Edits to a minibinder against a bacterial radical SAM core domain-containing protein

Target sequence: MYANTRNILGKSLDELIQLREAGLGILYLGIESGDDELLTWMRKGATAAEMTEAGRKVTEAGIKLSVTVLLGIGGAGKSMEHARATGKLLSTIDPDYVGALTVMIVKGTPLYDLQQQGTFNLPSPFEILSELAEMLSHTEMTRGLFFANHASNYLPVRVRMPAERDEAVEMIRKFVSEGDVSSLKPEGIRRL

Starting binder sequence: SMREILAALIEILKGMTPEEQEEFIGRLFDELSPEIGDDEEMREFYLELIAQLDLNADMMKGRR

Predicted complex (target, then binder):
Amino acid sequence: MYANTRNILGKSLDELIQLREAGLGILYLGIESGDDELLTWMRKGATAAEMTEAGRKVTEAGIKLSVTVLLGIGGAGKSMEHARATGKLLSTIDPDYVGALTVMIVKGTPLYDLQQQGTFNLPSPFEILSELAEMLSHTEMTRGLFFANHASNYLPVRVRMPAERDEAVEMIRKFVSEGDVSSLKPEGIRRL
Amino acid sequence: SMREILAALIEILKGMTPEEQEEFIGRLFDELSPEIGDDEEMREFYLELIAQLDLNADMMKGRR
């Protein structure tokens, strides 16, 4: 089931338990960022605290929780702050799954217009990978999987948490430090 | 391509209220779920499409 924070908070724990008993095994929740300034800016309609409450209610009901975060949504200027705040939020939620996708800028959207105006600057490919490593290094999960292998991403990463986290962070940071642009997917091919 | 699909869906959303957009995205996910089955690659493709679409819906309705 795909849901948002308001949908979840509008249900009691007992209502969520009834959904689990009726066969709801997994719920998908978009959180995008743990940074409240970014959440307001993107009009997410929820704070990090509200998303924590929603996520914890889902797992307390015995439903598996998959959350989505967006790499690059803070632009070049808020990349590391976004990464740290999001890693902290993911740690407080402690979901079963995380999907980290790179934001896509598509013609006809507010982000496209902001980029054209020069008021939003998507981080470079290596800056996106540094953001992913920083986010992952701040993410404490007691179990589950952290996926960053989506079509929008520059380097496919799949991490079993908590055991594989530090190795994955080290691998990404080494890849960035080697700085070989030719080893990244080209922008057009990366997206499909 | 995912970019082309996303662009087409965004144009469809522009004709909807925020409430209709939320319902549309939820229904789109429900219709795609049976097609995904146990295919991890296909599941992640559709989850990415939905997540990118949801971001754009949020940003469009919040620009007042």
């Amino acid at each position: 089931m795909y849901a948002n924070t308001r949908n979840i908070l509008g249900k009691s724990l007992d209502e969520l338990i009834q959904l689990r008993e009726a066969g709801l095994g997994i719920l998908y929740l978009g959180i995008e960022s743990g940074d409240d300034e970014l959440l307001t800016w993107m009009r997410k309609g929820a704070t990090a605290a509200e998303m924590t409450e929603a996520g914890r209610k889902v797992t307390e009901a015995g439903i598996k929780l998959s959350v989505t975060v967006l790499l690059g949504i803070g632009g070049a200027g808020k990349s590391m702050e976004h990464a740290r705040a999001t890693g902290k939020l993911l740690s407080t939620i402690d979901p079963d799954y995380v999907g980290a996708l790179t934001v896509m800028i598509v013609k006809g959207t507010p982000l496209y217009d902001l980029q054209q105006q020069g008021t939003f600057n998507l981080p470079s490919p290596f800056e996106i990978l540094s953001e992913l490593a920083e986010m992952l290094s701040h993410t404490e999960m007691t179990r589950g999987l952290f996926f960053a292998n989506h079509a929008s991403n520059y380097l496919p990463v799949r991490v079993r948490m908590p055991a594989e986290r530090d190795e994955a962070v080290e691998m990404i940071r080494k890849f960035v430090s080697e700085g070989d642009v030719s080893s990244l997917k080209p922008e057009g091919i990366r997206r499909l | 391509s995912m970019r082309e699909i996303l662009a087409a869906l965004i144009e469809i959303l522009k004709g909807m209220t925020p409430e209709e957009q939320e319902e549309f995205i939820g229904r789109l996910f429900d219709e795609l779920s049976p097609e995904i089955g146990d295919d991890e690659e296909m599941r992640e493709f559709y989850l990415e499409l939905i997540a990118q679409l949801d971001l754009n819906a949020d940003m469009m309705k919040g620009r007042r």

The 64-residue binder had three helices. Its third lay across the target's strand residues Tyr28, Leu70, Leu101 and Phe147 and reached toward Trp41 and Met42. The first met the target loop around Met104 and Val106, and the second met the target's N-terminus. All structures and outcomes here are model predictions, not experimental results. Each variant was built on the best design so far, called the baseline.

The first variant was Phe29Leu + Ala51Leu + Leu55Tyr. Phe29 had rested on target Met1, Tyr2 and Tyr28, Ala51 had grazed target Tyr2, Thr68 and Leu101, and Leu55 had occupied a pocket of target Met42, Leu70, Ile73 and Val103. The predicted binding verdict was unfavorable. Leu51 filled more space, but Leu29 kept only target Tyr2, while Tyr55 left target Met42 and hydrogen-bonded to the Met104 backbone. Lost aromatic packing or a polar group in the greasy pocket may have been responsible.

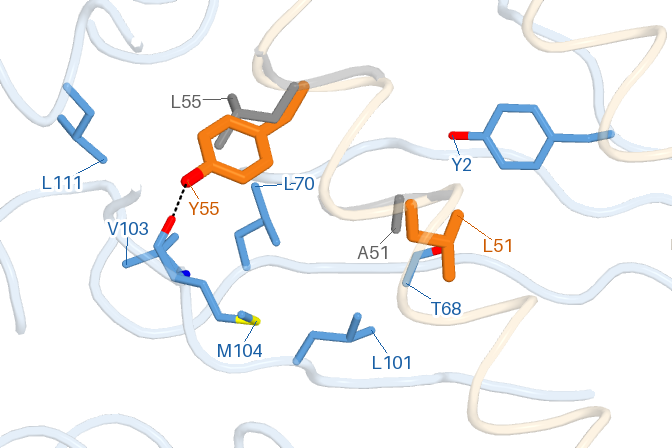
Leu55Tyr and Ala51Leu near target Tyr2, Leu70 and Met104, with old side chains gray, new ones orange and target residues blue. In every panel, a dashed line is a polar contact in that particular model; the description keeps to bonds found in a majority of the models.

In Lys14His + Glu40Leu + Glu48Lys, the old Lys14 had hydrogen-bonded to the target's Gly108 backbone and Glu40 had formed a salt bridge with target Arg158. Glu48 had lain against target Leu101 and His150, bonding to Ala151 and Ser152. Predicted engagement of the target waned. His14 kept its bond, but Leu40 hardly reached Arg158, and Lys48 traded its bonds for one to the target's Thr102 backbone. Removing the acids was the likely cost.

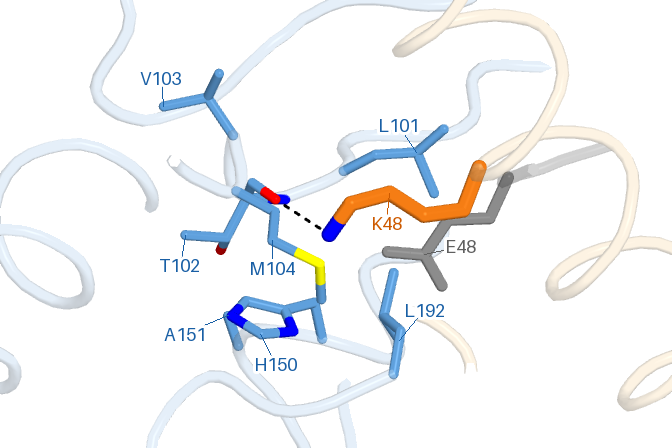
Glu48Lys near target Leu101, Thr102 and His150.

Asn56Asp + Arg63Met replaced an asparagine touching target Thr109 and an arginine that bonded to the target's Trp41 backbone, close to the like-charged target Arg43. Afterward, the binder was predicted to hold on far more loosely than the baseline. Both new residues touched target Pro110, the Trp41 bond disappeared, and the first helix lost contacts along the target's Met104 loop. Losing an anchor at one end may have unsettled the whole binder.

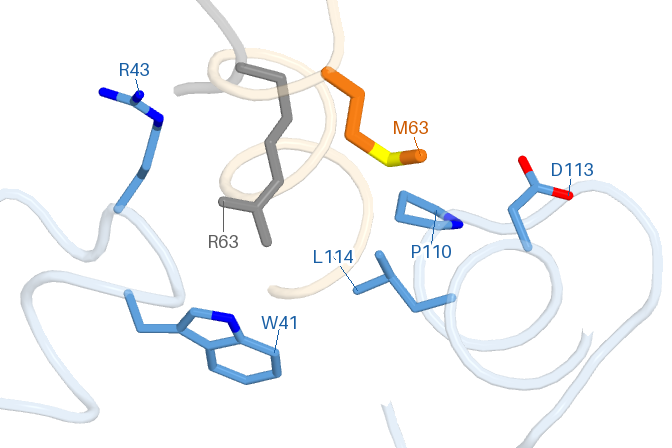
Arg63Met near target Trp41, Arg43 and Pro110.

Lys14Leu + Leu55Ala altered the lysine bonded to target Gly108 and the leucine in the pocket. Modelled binding was weaker than the baseline's. Leu14 only brushed target Thr109, Ala55 only brushed target Glu32 and Leu70, and the binder shifted position. Alanine was probably too small to seat the third helix.

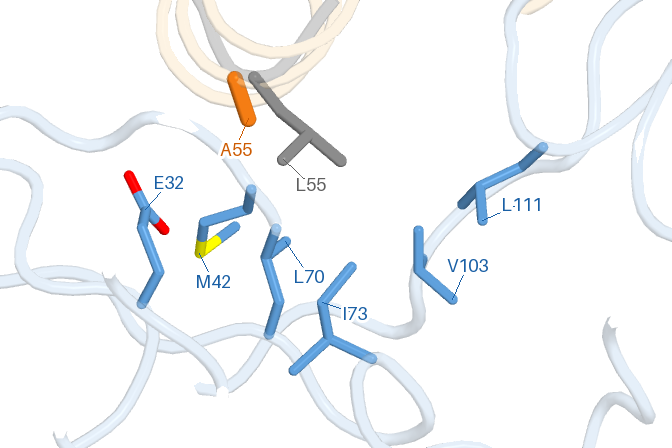
Leu55Ala near target Met42, Leu70, Ile73 and Val103.

Lys14Phe + Leu55Phe put aromatic rings in place of the same Gly108-bonding lysine and pocket leucine. The computed verdict on binding was neutral, and the baseline stayed. Phe14 lay on target Gly108, Thr109 and Pro110, while Phe55 kept the whole pocket and added target Leu111. The pocket apparently accepted a larger nonpolar group, though contacts lost by the first helix may have offset any gain.

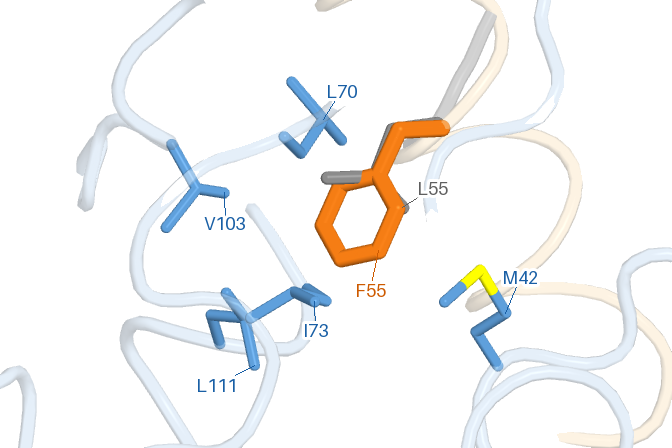
Leu55Phe among target Met42, Leu70, Ile73, Val103 and Leu111.

Glu48Ile + Asn56Asp changed the glutamate bonded to target Ala151 and Ser152 and the asparagine on target Thr109. The variant's modelled engagement fell off. Ile48 kept only target Leu101, Asp56 again reached target Pro110, and binder Gln52 lost its bond to target Thr102. Isoleucine cannot replace glutamate's hydrogen bonds, which may explain the decline, although Asp56 could have contributed.

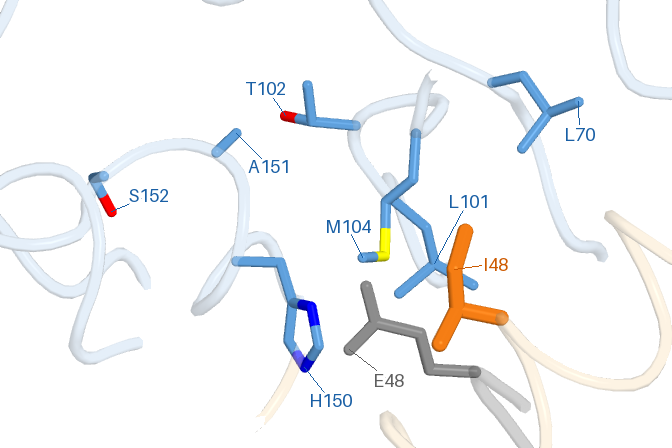
Glu48Ile near target Leu101, His150 and Ser152.

Phe29Val + Glu44Asp + Leu55Asp involved the ring on target Met1, Tyr2 and Tyr28, a glutamate that touched target Phe147 and bonded to Asn149, and the pocket leucine. The predicted hold was far looser than the baseline's. The binder could not be placed reliably, so its new contacts were unknown. Burying a charge among nonpolar residues is costly, making Asp55 a plausible cause, but the other edits also shortened contacting side chains.

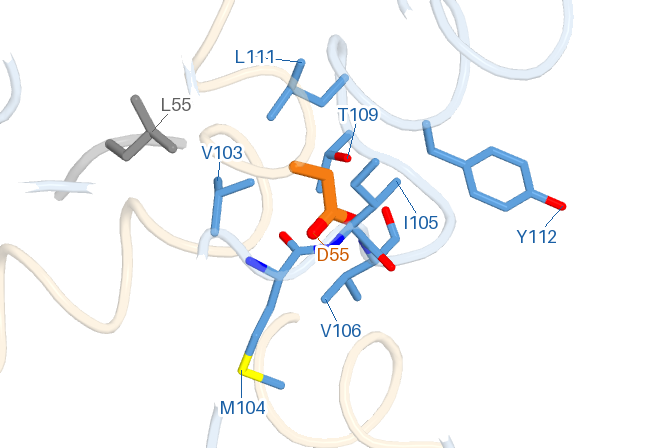
Leu55Asp, with the variant laid onto the earlier design's pose, near target Val103, Met104 and Leu111.

Arg3Glu + Asp54Lys reversed two charges. Arg3 had touched target Met104 and bonded to the Ile105 backbone, close to the positive Arg191. Asp54 had paired with target Lys44 but sat near the negative Glu32. Predicted binding was stronger than the baseline's, and both edits were carried forward. Glu3 still touched Met104, Lys54 grazed target Tyr2 and Lys44, and binder Asp30 gained contacts with target Met1 and Tyr2. Relief of the original repulsions may have outweighed the lost hydrogen bond and salt bridges.

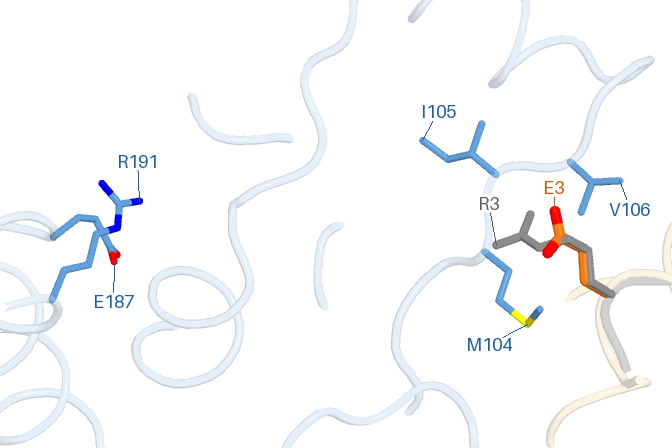
Arg3Glu near target Met104, Ile105 and Arg191.

Next came Gln52Asn + Asn56Thr + Met60Trp. Gln52 had bonded to the backbone of target Thr102 and Met104 while touching Val103, Asn56 had rested on target Thr109, and Met60 on target Pro110. The predicted verdict was favorable, and this variant became the baseline. Each new residue kept its predecessor's partners, so the contacts did not clearly explain the gain. A shorter amide may have been easier to hold in place, and tryptophan stacks well on proline, but no edit was tested alone.

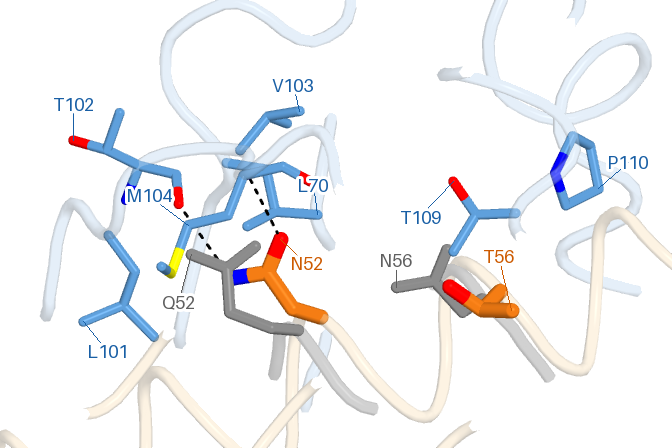
Gln52Asn and Asn56Thr near target Thr102, Val103, Met104 and Thr109.

In Leu6Phe + Gly26Lys, the old leucine had lain on target Met104 and Val106, and the glycine had barely met target Tyr2. Computed engagement persisted essentially unchanged, and neither edit was kept. Phe6 extended to target Thr109 and Lys26 only skimmed target Met1 and Tyr2. Binder Arg63 lost its bond to target Trp41, perhaps cancelling the added packing.

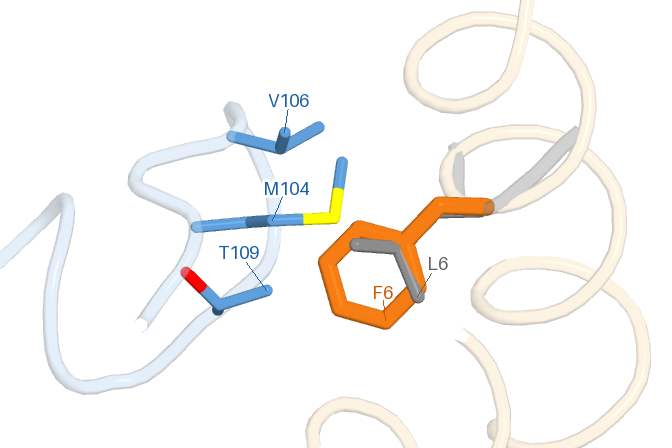
Leu6Phe against target Met104, Val106 and Thr109.

Glu40Trp + Thr56Leu replaced the salt-bridge partner of target Arg158 and the threonine on target Thr109. The binder was then expected to hold on more loosely than the baseline. Trp40 lay against Arg158, and Leu56 added target Pro110. Neither contact seemed to make up for the lost charge pair.

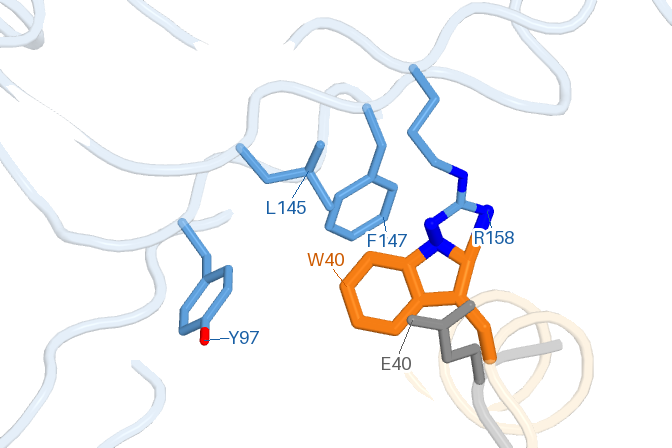
Glu40Trp near target Phe147 and Arg158.

Leu6Phe + Ile10Val + Lys14Arg changed first-helix residues that had touched target Met104 and Val106, Thr109, and Gly108, respectively. Predicted binding was on par with the baseline, which was retained. Phe6 again reached target Thr109, Val10 stayed on it, and Arg14 bonded to the Gly108 backbone, while binder Asp30 lost the target's N-terminus. This face seemed to tolerate chemically similar replacements.

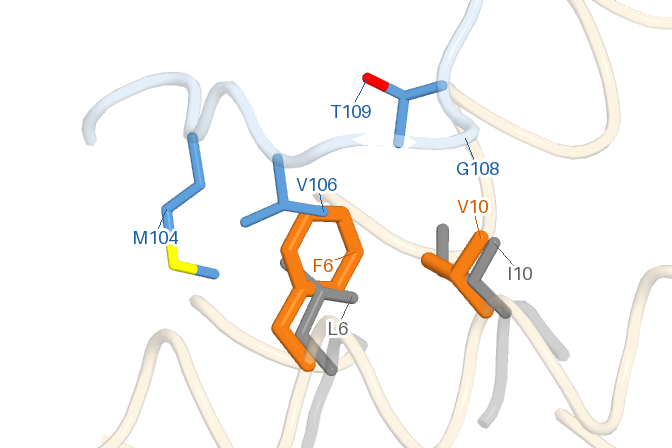
Leu6Phe and Ile10Val near target Met104, Val106 and Thr109.

Glu40Arg + Glu48Tyr removed the acid paired with target Arg158 and the acid that by then bonded to target His150 and the Thr102 backbone. The modelled binding verdict went against the variant. Arg40 placed a positive charge beside Arg158. Tyr48 kept the Thr102 bond but lost His150, and binder Asn52 lost its hold on target Thr102 and Val103. Repulsion and a disturbed hydrogen-bond network probably both mattered.

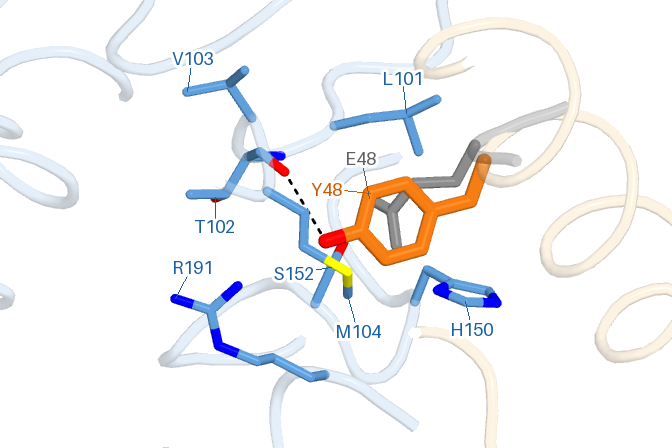
Glu48Tyr near target Leu101, Thr102, Met104 and His150.

Leu6Ile + Trp60Lys altered the leucine on target Met104 and Val106 and the tryptophan on target Pro110. Predicted engagement waned sharply. Both new residues kept the same partners, but binder Ile10, Lys14 and Leu55 lost target Thr109, Gly108 and Val103, respectively. Lysine may cover proline poorly, or branched isoleucine may have tilted the first helix, though the contacts hardly accounted for so large a drop.

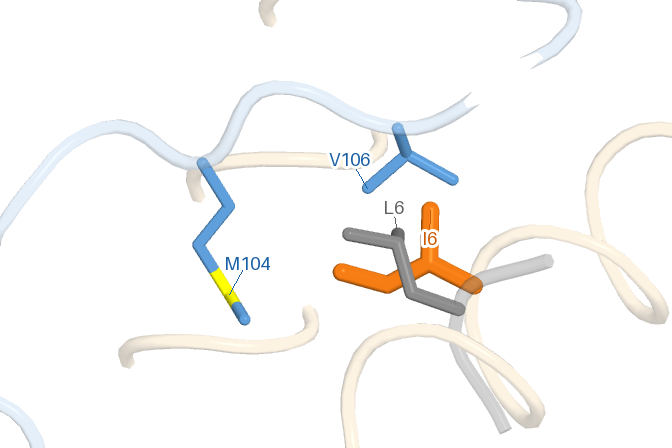
Leu6Ile against target Met104 and Val106.

In Ala7Leu + Arg43Pro + Leu55Gly, the old alanine had grazed target Val106, the binder's Arg43 had lain on target Tyr28, and Leu55 had filled the pocket. The computed hold was far looser than the baseline's. Leu7 reached target Lys107, but neither Pro43 nor Gly55 kept a stable contact. The pocket was left empty, and proline and glycine both tend to destabilize helices, so the third helix probably suffered in shape as well as packing.

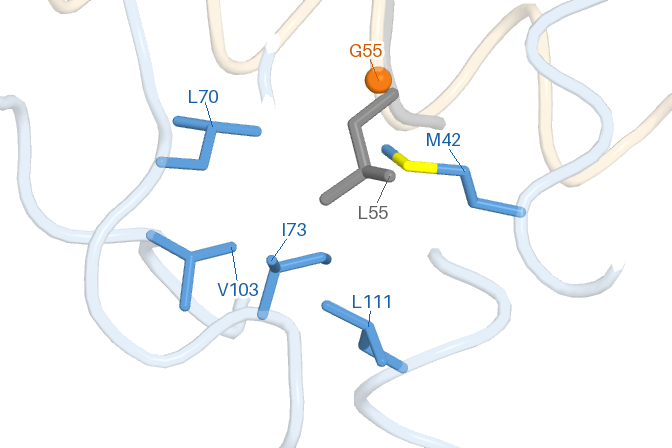
Leu55Gly near target Met42, Leu70, Ile73 and Val103.

The best design overall carried Arg3Glu + Gln52Asn + Asp54Lys + Asn56Thr + Met60Trp. It was predicted to bind better than the start, with a confidently modelled interface.

Final binder sequence: SMEEILAALIEILKGMTPEEQEEFIGRLFDELSPEIGDDEEMREFYLELIANLKLTADMWKGRR

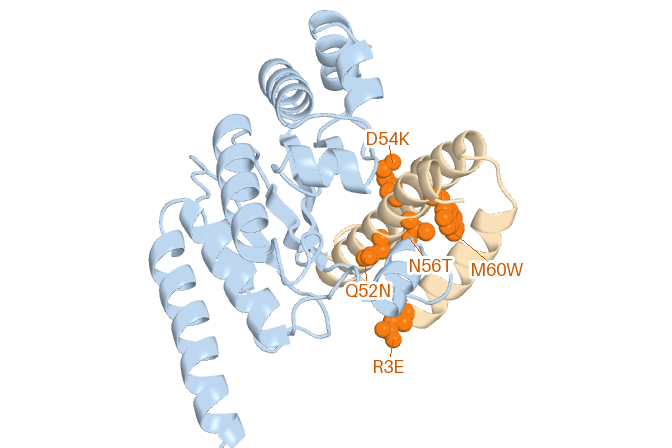
The whole final complex, with the target pale blue, the binder pale orange and side chains differing from the start as orange spheres.

The predictions favored an interface carried mainly by the third helix. They called for a sizeable nonpolar residue at binder position 55, leucine or phenylalanine, in the pocket of target Met42, Leu70, Ile73 and Val103. They also favored glutamate at binder position 40, facing target Arg158, and at 48, beside target His150. The best design further used Asn52 to bond to the target's backbone, Thr56 on target Thr109, Met59 and Trp60 around target Pro110, Phe29 on target Tyr2 and Tyr28, and Arg63 at target Trp41. Binder position 6 accepted leucine or phenylalanine.

The predictions argued against small or polar residues in the pocket, replacing those glutamates, putting proline or glycine in the third helix, and placing like charges near target Arg158, Arg191 or Glu32. Because edits always came in groups, each of these preferences remained an inference.